# Mutating a nanobody against a Kribbella I36 protein

The starting design was a 122-residue nanobody, modelled with its CDR2 and CDR3 loops against a Kribbella protein of peptidase inhibitor family I36. Every structure and outcome here was computed, and none was measured.

Target sequence, possibly a single domain: MQLIRTLAVTAAVGSVVAGLGTIPAQAATGYARCPANRFCVFTGTNGSGVMAYFNDANDPNLGDTSGPRGMNNNIESIWNRRGDEWGLYNDANYKGGLTLILAGAKGNIEARYRNLATSVQDLRA

Starting nanobody: QVQLVESGGGLVQAGGSLRLSCAASGLTLSTYIMGWFRQAPGKEREFVAAILRSGRTYYADSVKGRFTISRDNSKNTQYLQMNSLKPEDTAVYYCAATQSTGFFSRGTIDYWGQGTQVTVSS

The predicted pose of the binder on its target:
Amino acid sequence: MQLIRTLAVTAAVGSVVAGLGTIPAQAATGYARCPANRFCVFTGTNGSGVMAYFNDANDPNLGDTSGPRGMNNNIESIWNRRGDEWGLYNDANYKGGLTLILAGAKGNIEARYRNLATSVQDLRA
Amino acid sequence: QVQLVESGGGLVQAGGSLRLSCAASGLTLSTYIMGWFRQAPGKEREFVAAILRSGRTYYADSVKGRFTISRDNSKNTQYLQMNSLKPEDTAVYYCAATQSTGFFSRGTIDYWGQGTQVTVSS
């Protein structure tokens, strides 16, 4: 695939950088920011907002991430470009309610569970 | 006219066991992700266990090591073996089926059973 130009990894975040003043025109937005073979999480629906990703490392407490605002209680959509299932848990240390995310899954977390995830785990068998 | 019919619920003492069954009709169970959810009074319906089309299984943390989901495709039936039951396992248990490619969660379920009551006395 050839994008119009080079993917800009931080396109959506660029608008919040005080020194720039503008969003780069060629930056990837939405879900397209999610690298291959990563589990990506987004603070907005439809792949919008701030993105973070994981390859095979779990996060027992999303709340210990520093700014920009981290992913704790702030995940609204996902794209699982990994080949394994992932779990989003409402409490730290893989406790509380579980949302099972299938390999390849892309989309919005059910509205009642948005902004509740506190830990994330690769559910590799 | 898909039907999922649960059976095997009942009253059991803490530490005991129950085996739930969910017989499916109007769908071929092997083409679905199957699972179980439960709902205690005053609480939201929550994920318990799932068995993927591949046969891989997943469990809520609260039941890992005590519950086992399985299926018998020749009988078009899935099962939940529940061991070492605790009073907090008291709930209505619902069979669930979906062909979702995204999530196995309450909002992505295509078919629900009517539920079977499990009561664990202390």

Numbering runs sequentially along each chain, without an antibody scheme. CDR3 made backbone hydrogen bonds to target Leu100 and Leu102, while its Phe103 lay against a patch including target Ile78, Ile101 and Ile109. CDR2 gathered around target Glu85, and framework residues Glu44 and Asp61 formed salt bridges with target Arg112 and Lys95. This design was the first reference, the running best on which each variant was built and against which it was compared.

## Arginine 53 to tryptophan

Arg53, in CDR2, had no lasting contact with the target. The variant was predicted to bind more weakly and was dropped. Tryptophan found no partner either, and framework Phe47 left target Leu98. The local contacts did not explain the decline.

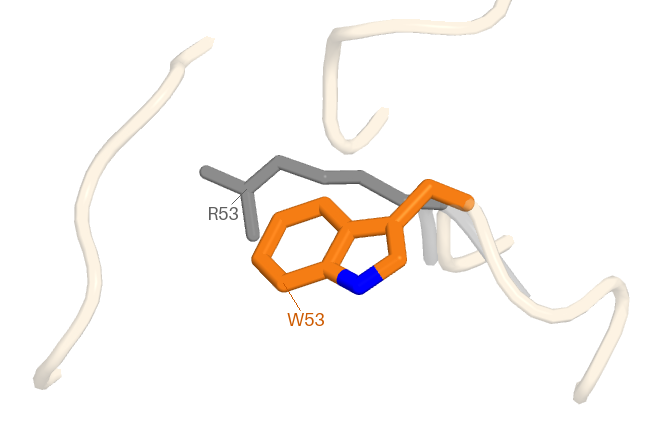
Arginine 53 to tryptophan, with the old side chain gray and the new one orange; target residues, blue in the close-ups, are too distant to appear. Each close-up shows one of several predicted models, with close polar atoms joined by dashes; a bond that most other predictions lack is treated as absent in the text.

## Serine 105 to threonine and glycine 107 to alanine

In CDR3, Ser105 grazed target Glu110, and the Gly107 backbone hydrogen-bonded to it. Predicted binding was weaker, so the reference stood. Thr105 only brushed the target, and Ala107 rested on Glu110 without the hydrogen bond, a loss that may have outweighed a new bond from binder Arg106 to target Tyr113.

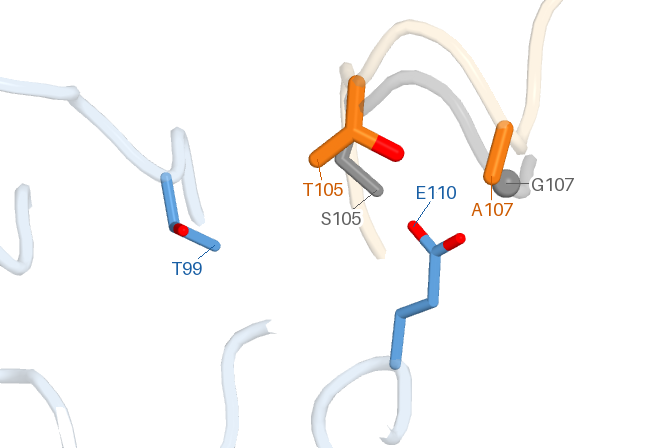
Serine 105 to threonine and glycine 107 to alanine, with target Thr99 and Glu110.

## Tyrosine 58 to tryptophan and arginine 106 to glutamate

Tyr58, in CDR2, hydrogen-bonded to target Glu85 and touched Leu100 and Leu123. Arg106, in CDR3, lay against the like-charged target Arg112. This variant was a better predicted binder and became the reference.

The pose shifted. Trp58 spread across target Gly87, Tyr89, Gly97 through Leu100, and Leu123, hydrogen-bonding to Tyr89. Glu106 made no steady contact, while binder Arg53 gained a salt bridge to target Glu85. Broader ring packing and relief of charge repulsion could both have helped.

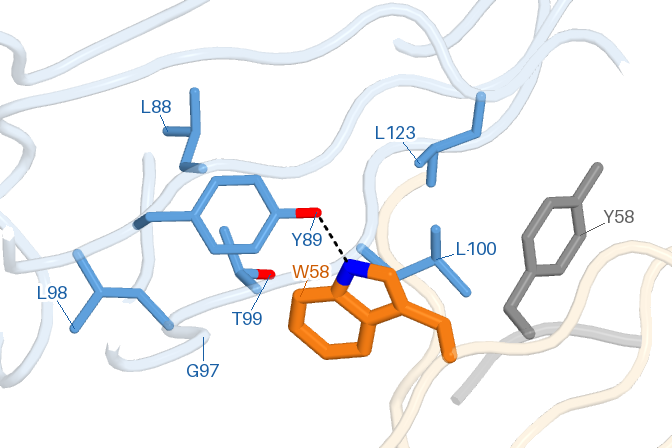
Tyrosine 58 to tryptophan, with target Tyr89, Gly97, Leu100 and Leu123.

## Glycine 102 to asparagine and phenylalanine 104 to glutamine

These CDR3 residues paired backbone to backbone with target Leu102 and Leu100, respectively, and Phe104 leaned on both leucines. Predicted binding was much weaker, and the pair was rejected. No reliable pose emerged. Polar glutamine may have suited the leucines poorly, though either mutation could have been responsible.

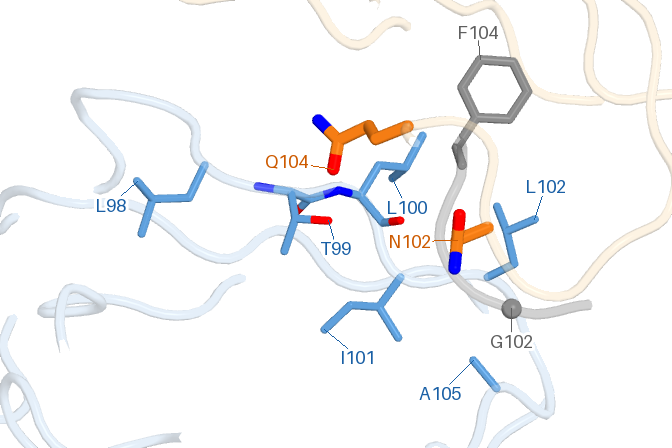
Glycine 102 to asparagine and phenylalanine 104 to glutamine, overlaid on the reference pose with target Leu100 and Leu102.

## Arginine 53 to leucine and phenylalanine 103 to leucine

Arg53 formed a salt bridge with target Glu85, and Phe103 covered target Ile78, Thr99, Ile101 and Gly107 through Ile109. The variant, a poorer predicted binder, was set aside. The bridge disappeared and Leu103 retained only Ile78 and Ile109, so both losses plausibly mattered.

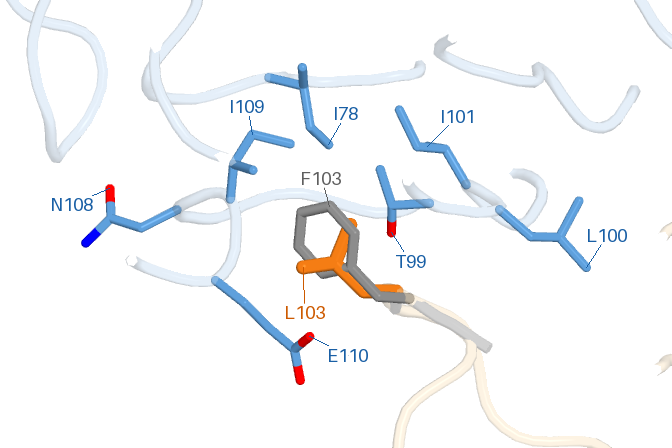
Phenylalanine 103 to leucine, with target Ile78, Ile101 and Ile109.

## Serine 54 to tyrosine and phenylalanine 103 to arginine

Ser54, in CDR2, touched target Ala125, while Phe103 occupied the isoleucine patch. The variant was predicted to bind far more weakly and was discarded. Its placement was uncertain. A charge probably suited the nonpolar patch badly, although the bulky tyrosine may have contributed.

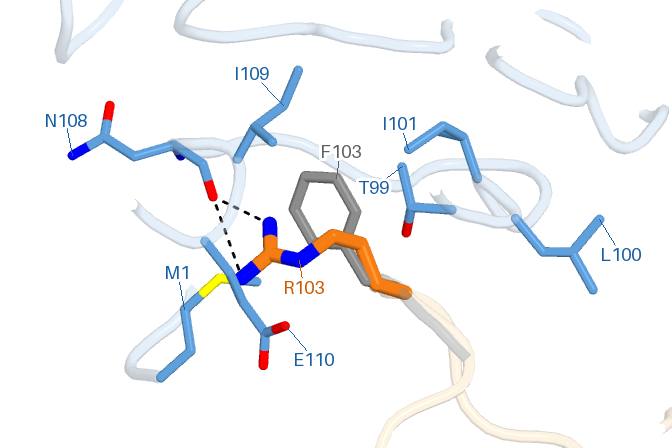
Phenylalanine 103 to arginine, with target Ile101, Asn108 and Ile109.

## Tryptophan 58 to tyrosine and threonine 108 to serine

Trp58 spanned the target surface from Tyr89 to Leu123, whereas Thr108, in CDR3, had no steady partner. Predicted binding weakened, leaving the reference unchanged. The pose moved, restoring Tyr58's original contacts and the framework salt bridges, while Ser108 stayed free. Narrower packing at position 58 seemed the likelier cause.

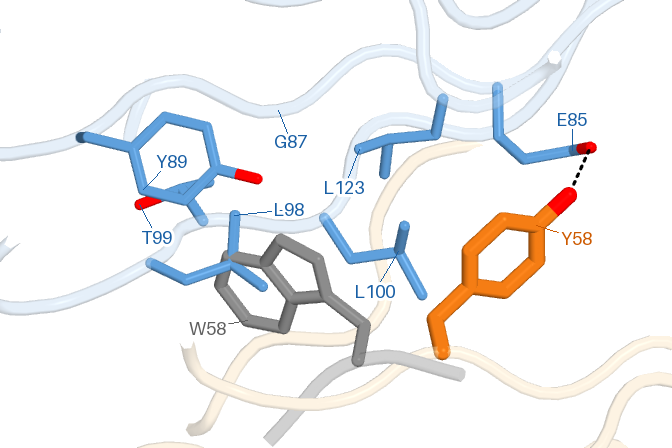
Tryptophan 58 to tyrosine, with target Glu85, Tyr89, Leu100 and Leu123.

## Phenylalanine 103 to threonine

Phe103 lay across the target's isoleucine patch and neighbouring residues. With this mutation alone, predicted binding was far weaker, and phenylalanine was retained. Threonine reached only target Ile101, suggesting that the site needed a large hydrophobic side chain.

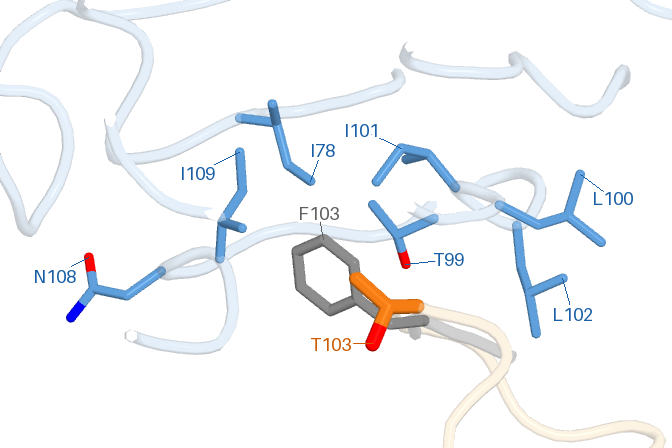
Phenylalanine 103 to threonine, with target Ile78, Ile101 and Ile109.

## Threonine 98 to serine and glycine 102 to arginine

In CDR3, Thr98 skimmed target Leu102, and Gly102 hydrogen-bonded to that residue's backbone. The variant was predicted to bind more tightly and replaced the reference.

Ser98 made no lasting contact. Arg102 kept the backbone pairing, lay against target Ala105 and hydrogen-bonded to the backbone of target Lys106. As the pose shifted, binder Arg56 took over the bridge to target Glu85 from Arg53, and the Phe104 backbone bonded to target Thr99. Arginine's reach offered a plausible explanation, but neither mutation was tested alone.

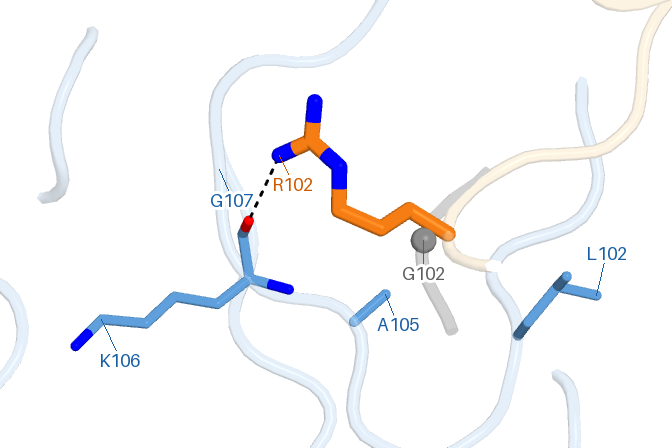
Glycine 102 to arginine, with target Leu102, Ala105 and Lys106.

## Tryptophan 58 to tyrosine

Trp58 hydrogen-bonded to target Tyr89 and touched Gly97, Thr99, Leu100 and Leu123. The variant was a poorer predicted binder, so tryptophan stayed. Tyrosine bonded to target Glu85 and kept both leucines but lost Tyr89, Gly97 and Thr99. This isolated mutation suggested that the wider indole ring fitted the surface better.

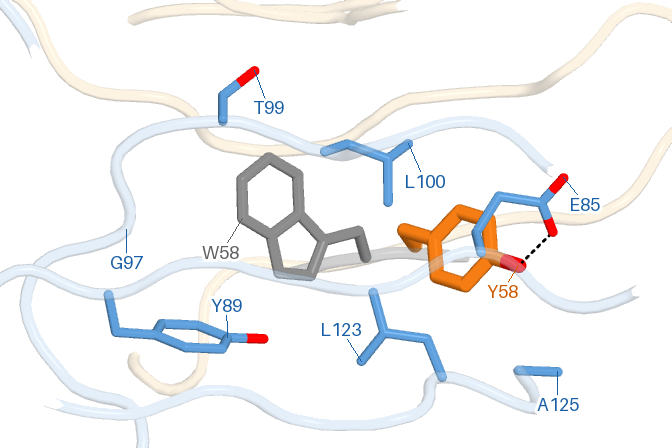
Tryptophan 58 to tyrosine, with target Glu85, Tyr89, Gly97 and Thr99.

## Serine 100 to aspartate and phenylalanine 103 to leucine

Ser100, in CDR3, brushed target Leu102, and Phe103 contacted target Ile78, Ile101, Asn108 and Ile109. Predicted binding fell sharply, and neither mutation was kept. Asp100 remained marginal, while Leu103 held only Ile101. An underfilled patch was a likely cause, though the added charge could not be excluded.

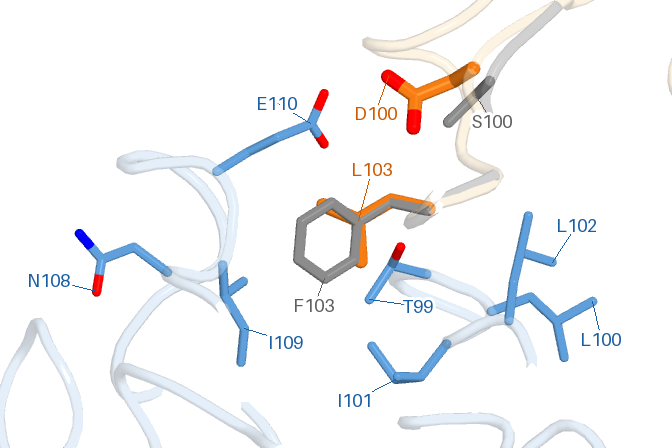
Serine 100 to aspartate and phenylalanine 103 to leucine, with target Ile101, Leu102 and Ile109.

## Tryptophan 58 to valine and phenylalanine 103 to isoleucine

Trp58 reached from target Tyr89 to Leu123, and Phe103 covered the isoleucine patch. This much poorer predicted binder was abandoned. Val58 touched only target Leu100 and Leu123, and Ile103 only Ile101. Hydrophobicity apparently could not substitute for the area of the rings.

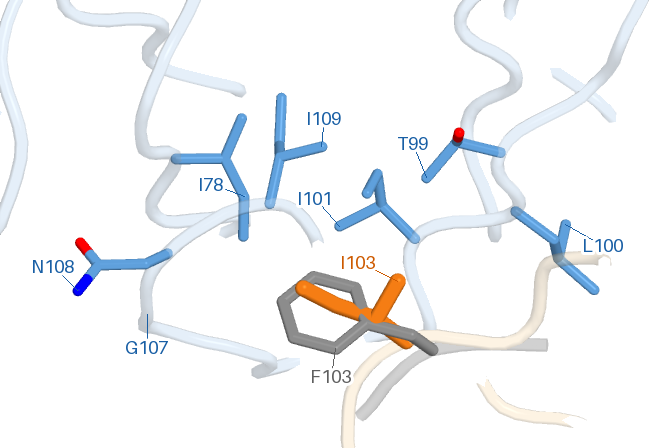
Phenylalanine 103 to isoleucine, with target Ile78, Ile101 and Ile109.

## Glycine 107 to aspartate

Gly107 now made only glancing contact with target Glu110. Predicted binding was stronger, and the variant became the reference.

Asp107 formed a salt bridge with target Arg112 and rested against Tyr113, both in a helix. Binder Glu106 also engaged Arg112, while Phe103 and Thr108 settled against target Glu110. Complementary charge probably helped anchor this stretch of CDR3.

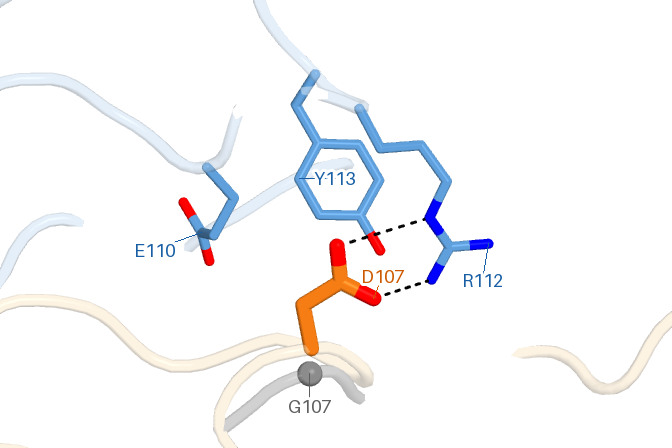
Glycine 107 to aspartate, with target Glu110, Arg112 and Tyr113.

## Tryptophan 58 to tyrosine and aspartate 107 to serine

Trp58 bonded to target Tyr89, and Asp107 paired with target Arg112. The variant was predicted to bind much more weakly and was not adopted. Tyr58 returned to target Glu85, and Ser107 bonded to target Glu110 in place of the salt bridge. Losing the charge probably compounded the cost of the smaller ring.

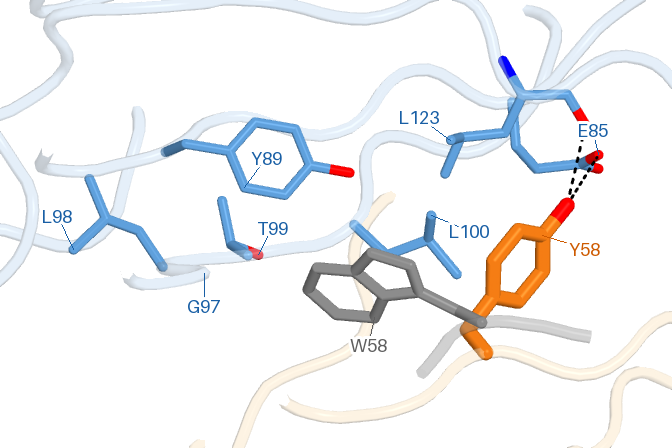
Tryptophan 58 to tyrosine, with target Glu85, Tyr89 and Leu100.

## Phenylalanine 104 to tryptophan

The Phe104 backbone hydrogen-bonded to target Thr99 and Leu100. Predicted binding was weaker, and the reference held. Trp104 kept only the Leu100 bond, perhaps because its bulk disturbed the loop.

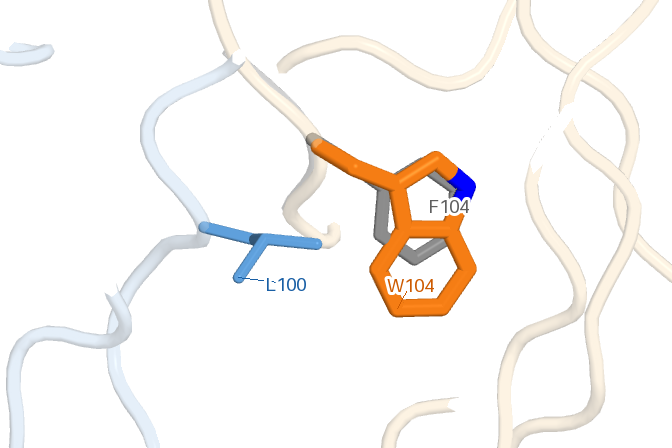
Phenylalanine 104 to tryptophan, with target Leu100.

## Phenylalanine 104 to serine

Phe104 held target Thr99 and Leu100 through its backbone. The variant was a far poorer predicted binder and was rejected. It had no dependable pose. Backbone contacts did not explain this, since serine could also make them; the phenyl ring may have supported the loop's shape.

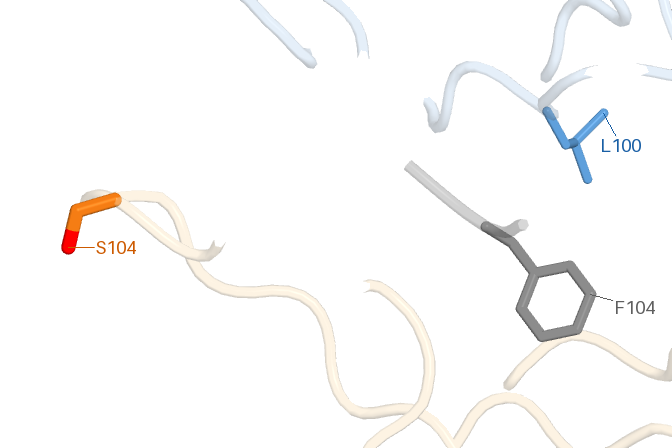
Phenylalanine 104 to serine, overlaid on the reference pose with target Leu100.

## Phenylalanine 103 to leucine and phenylalanine 104 to isoleucine

Phe103 touched the target's isoleucine patch, Asn108 and Glu110, while Phe104 bonded to target Thr99 and Leu100. Predicted binding was much weaker, so both phenylalanines remained. The complex could not be modelled confidently, consistent with a need for rings here, though the two effects were inseparable.

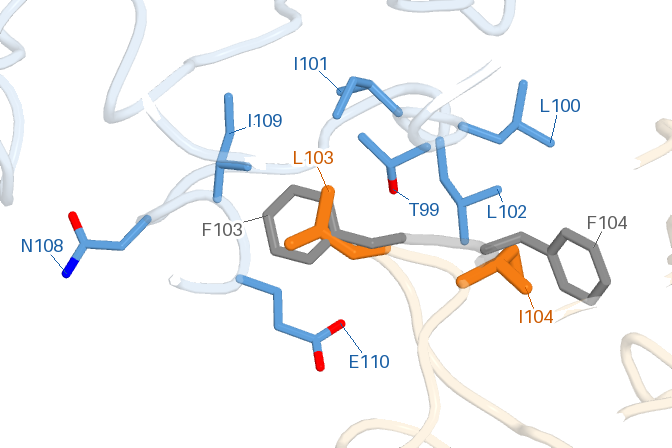
Phenylalanine 103 to leucine and phenylalanine 104 to isoleucine, with target Leu100, Ile101 and Ile109.

## The resulting design and the target's preferences

The best design carried tyrosine 58 to tryptophan, threonine 98 to serine, glycine 102 to arginine, arginine 106 to glutamate and glycine 107 to aspartate. It was a far better predicted binder than the start, with a confidently modelled interface.

Final nanobody: QVQLVESGGGLVQAGGSLRLSCAASGLTLSTYIMGWFRQAPGKEREFVAAILRSGRTWYADSVKGRFTISRDNSKNTQYLQMNSLKPEDTAVYYCAASQSTRFFSEDTIDYWGQGTQVTVSS

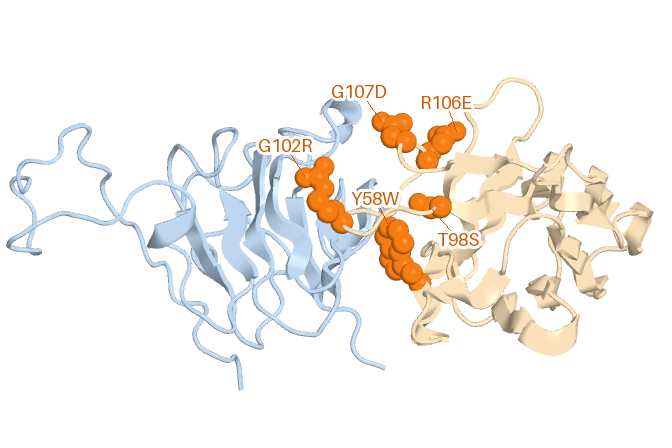
The final complex, with the target pale blue, the binder pale orange and side chains changed from the start as orange spheres.

The predictions favored a CDR3 backbone paired with target Leu100 and Leu102 and flanked by aromatic anchors: binder Phe103 on the isoleucine patch and Trp58 between target Tyr89 and Leu123. Position 104 did best as phenylalanine, although its steady contacts in the final design were through the backbone.

Around this core, the predictions favored aspartate at binder position 107, facing target Arg112. The models also supported Glu106 beside it, Arg102 reaching the target Lys106 backbone and Arg56 opposite target Glu85, though their individual contributions were not isolated. The changes to avoid, on these predictions, were smaller side chains at 58, smaller or charged ones at 103, either tryptophan or a nonaromatic residue at 104, and loss of the negative charge at 107.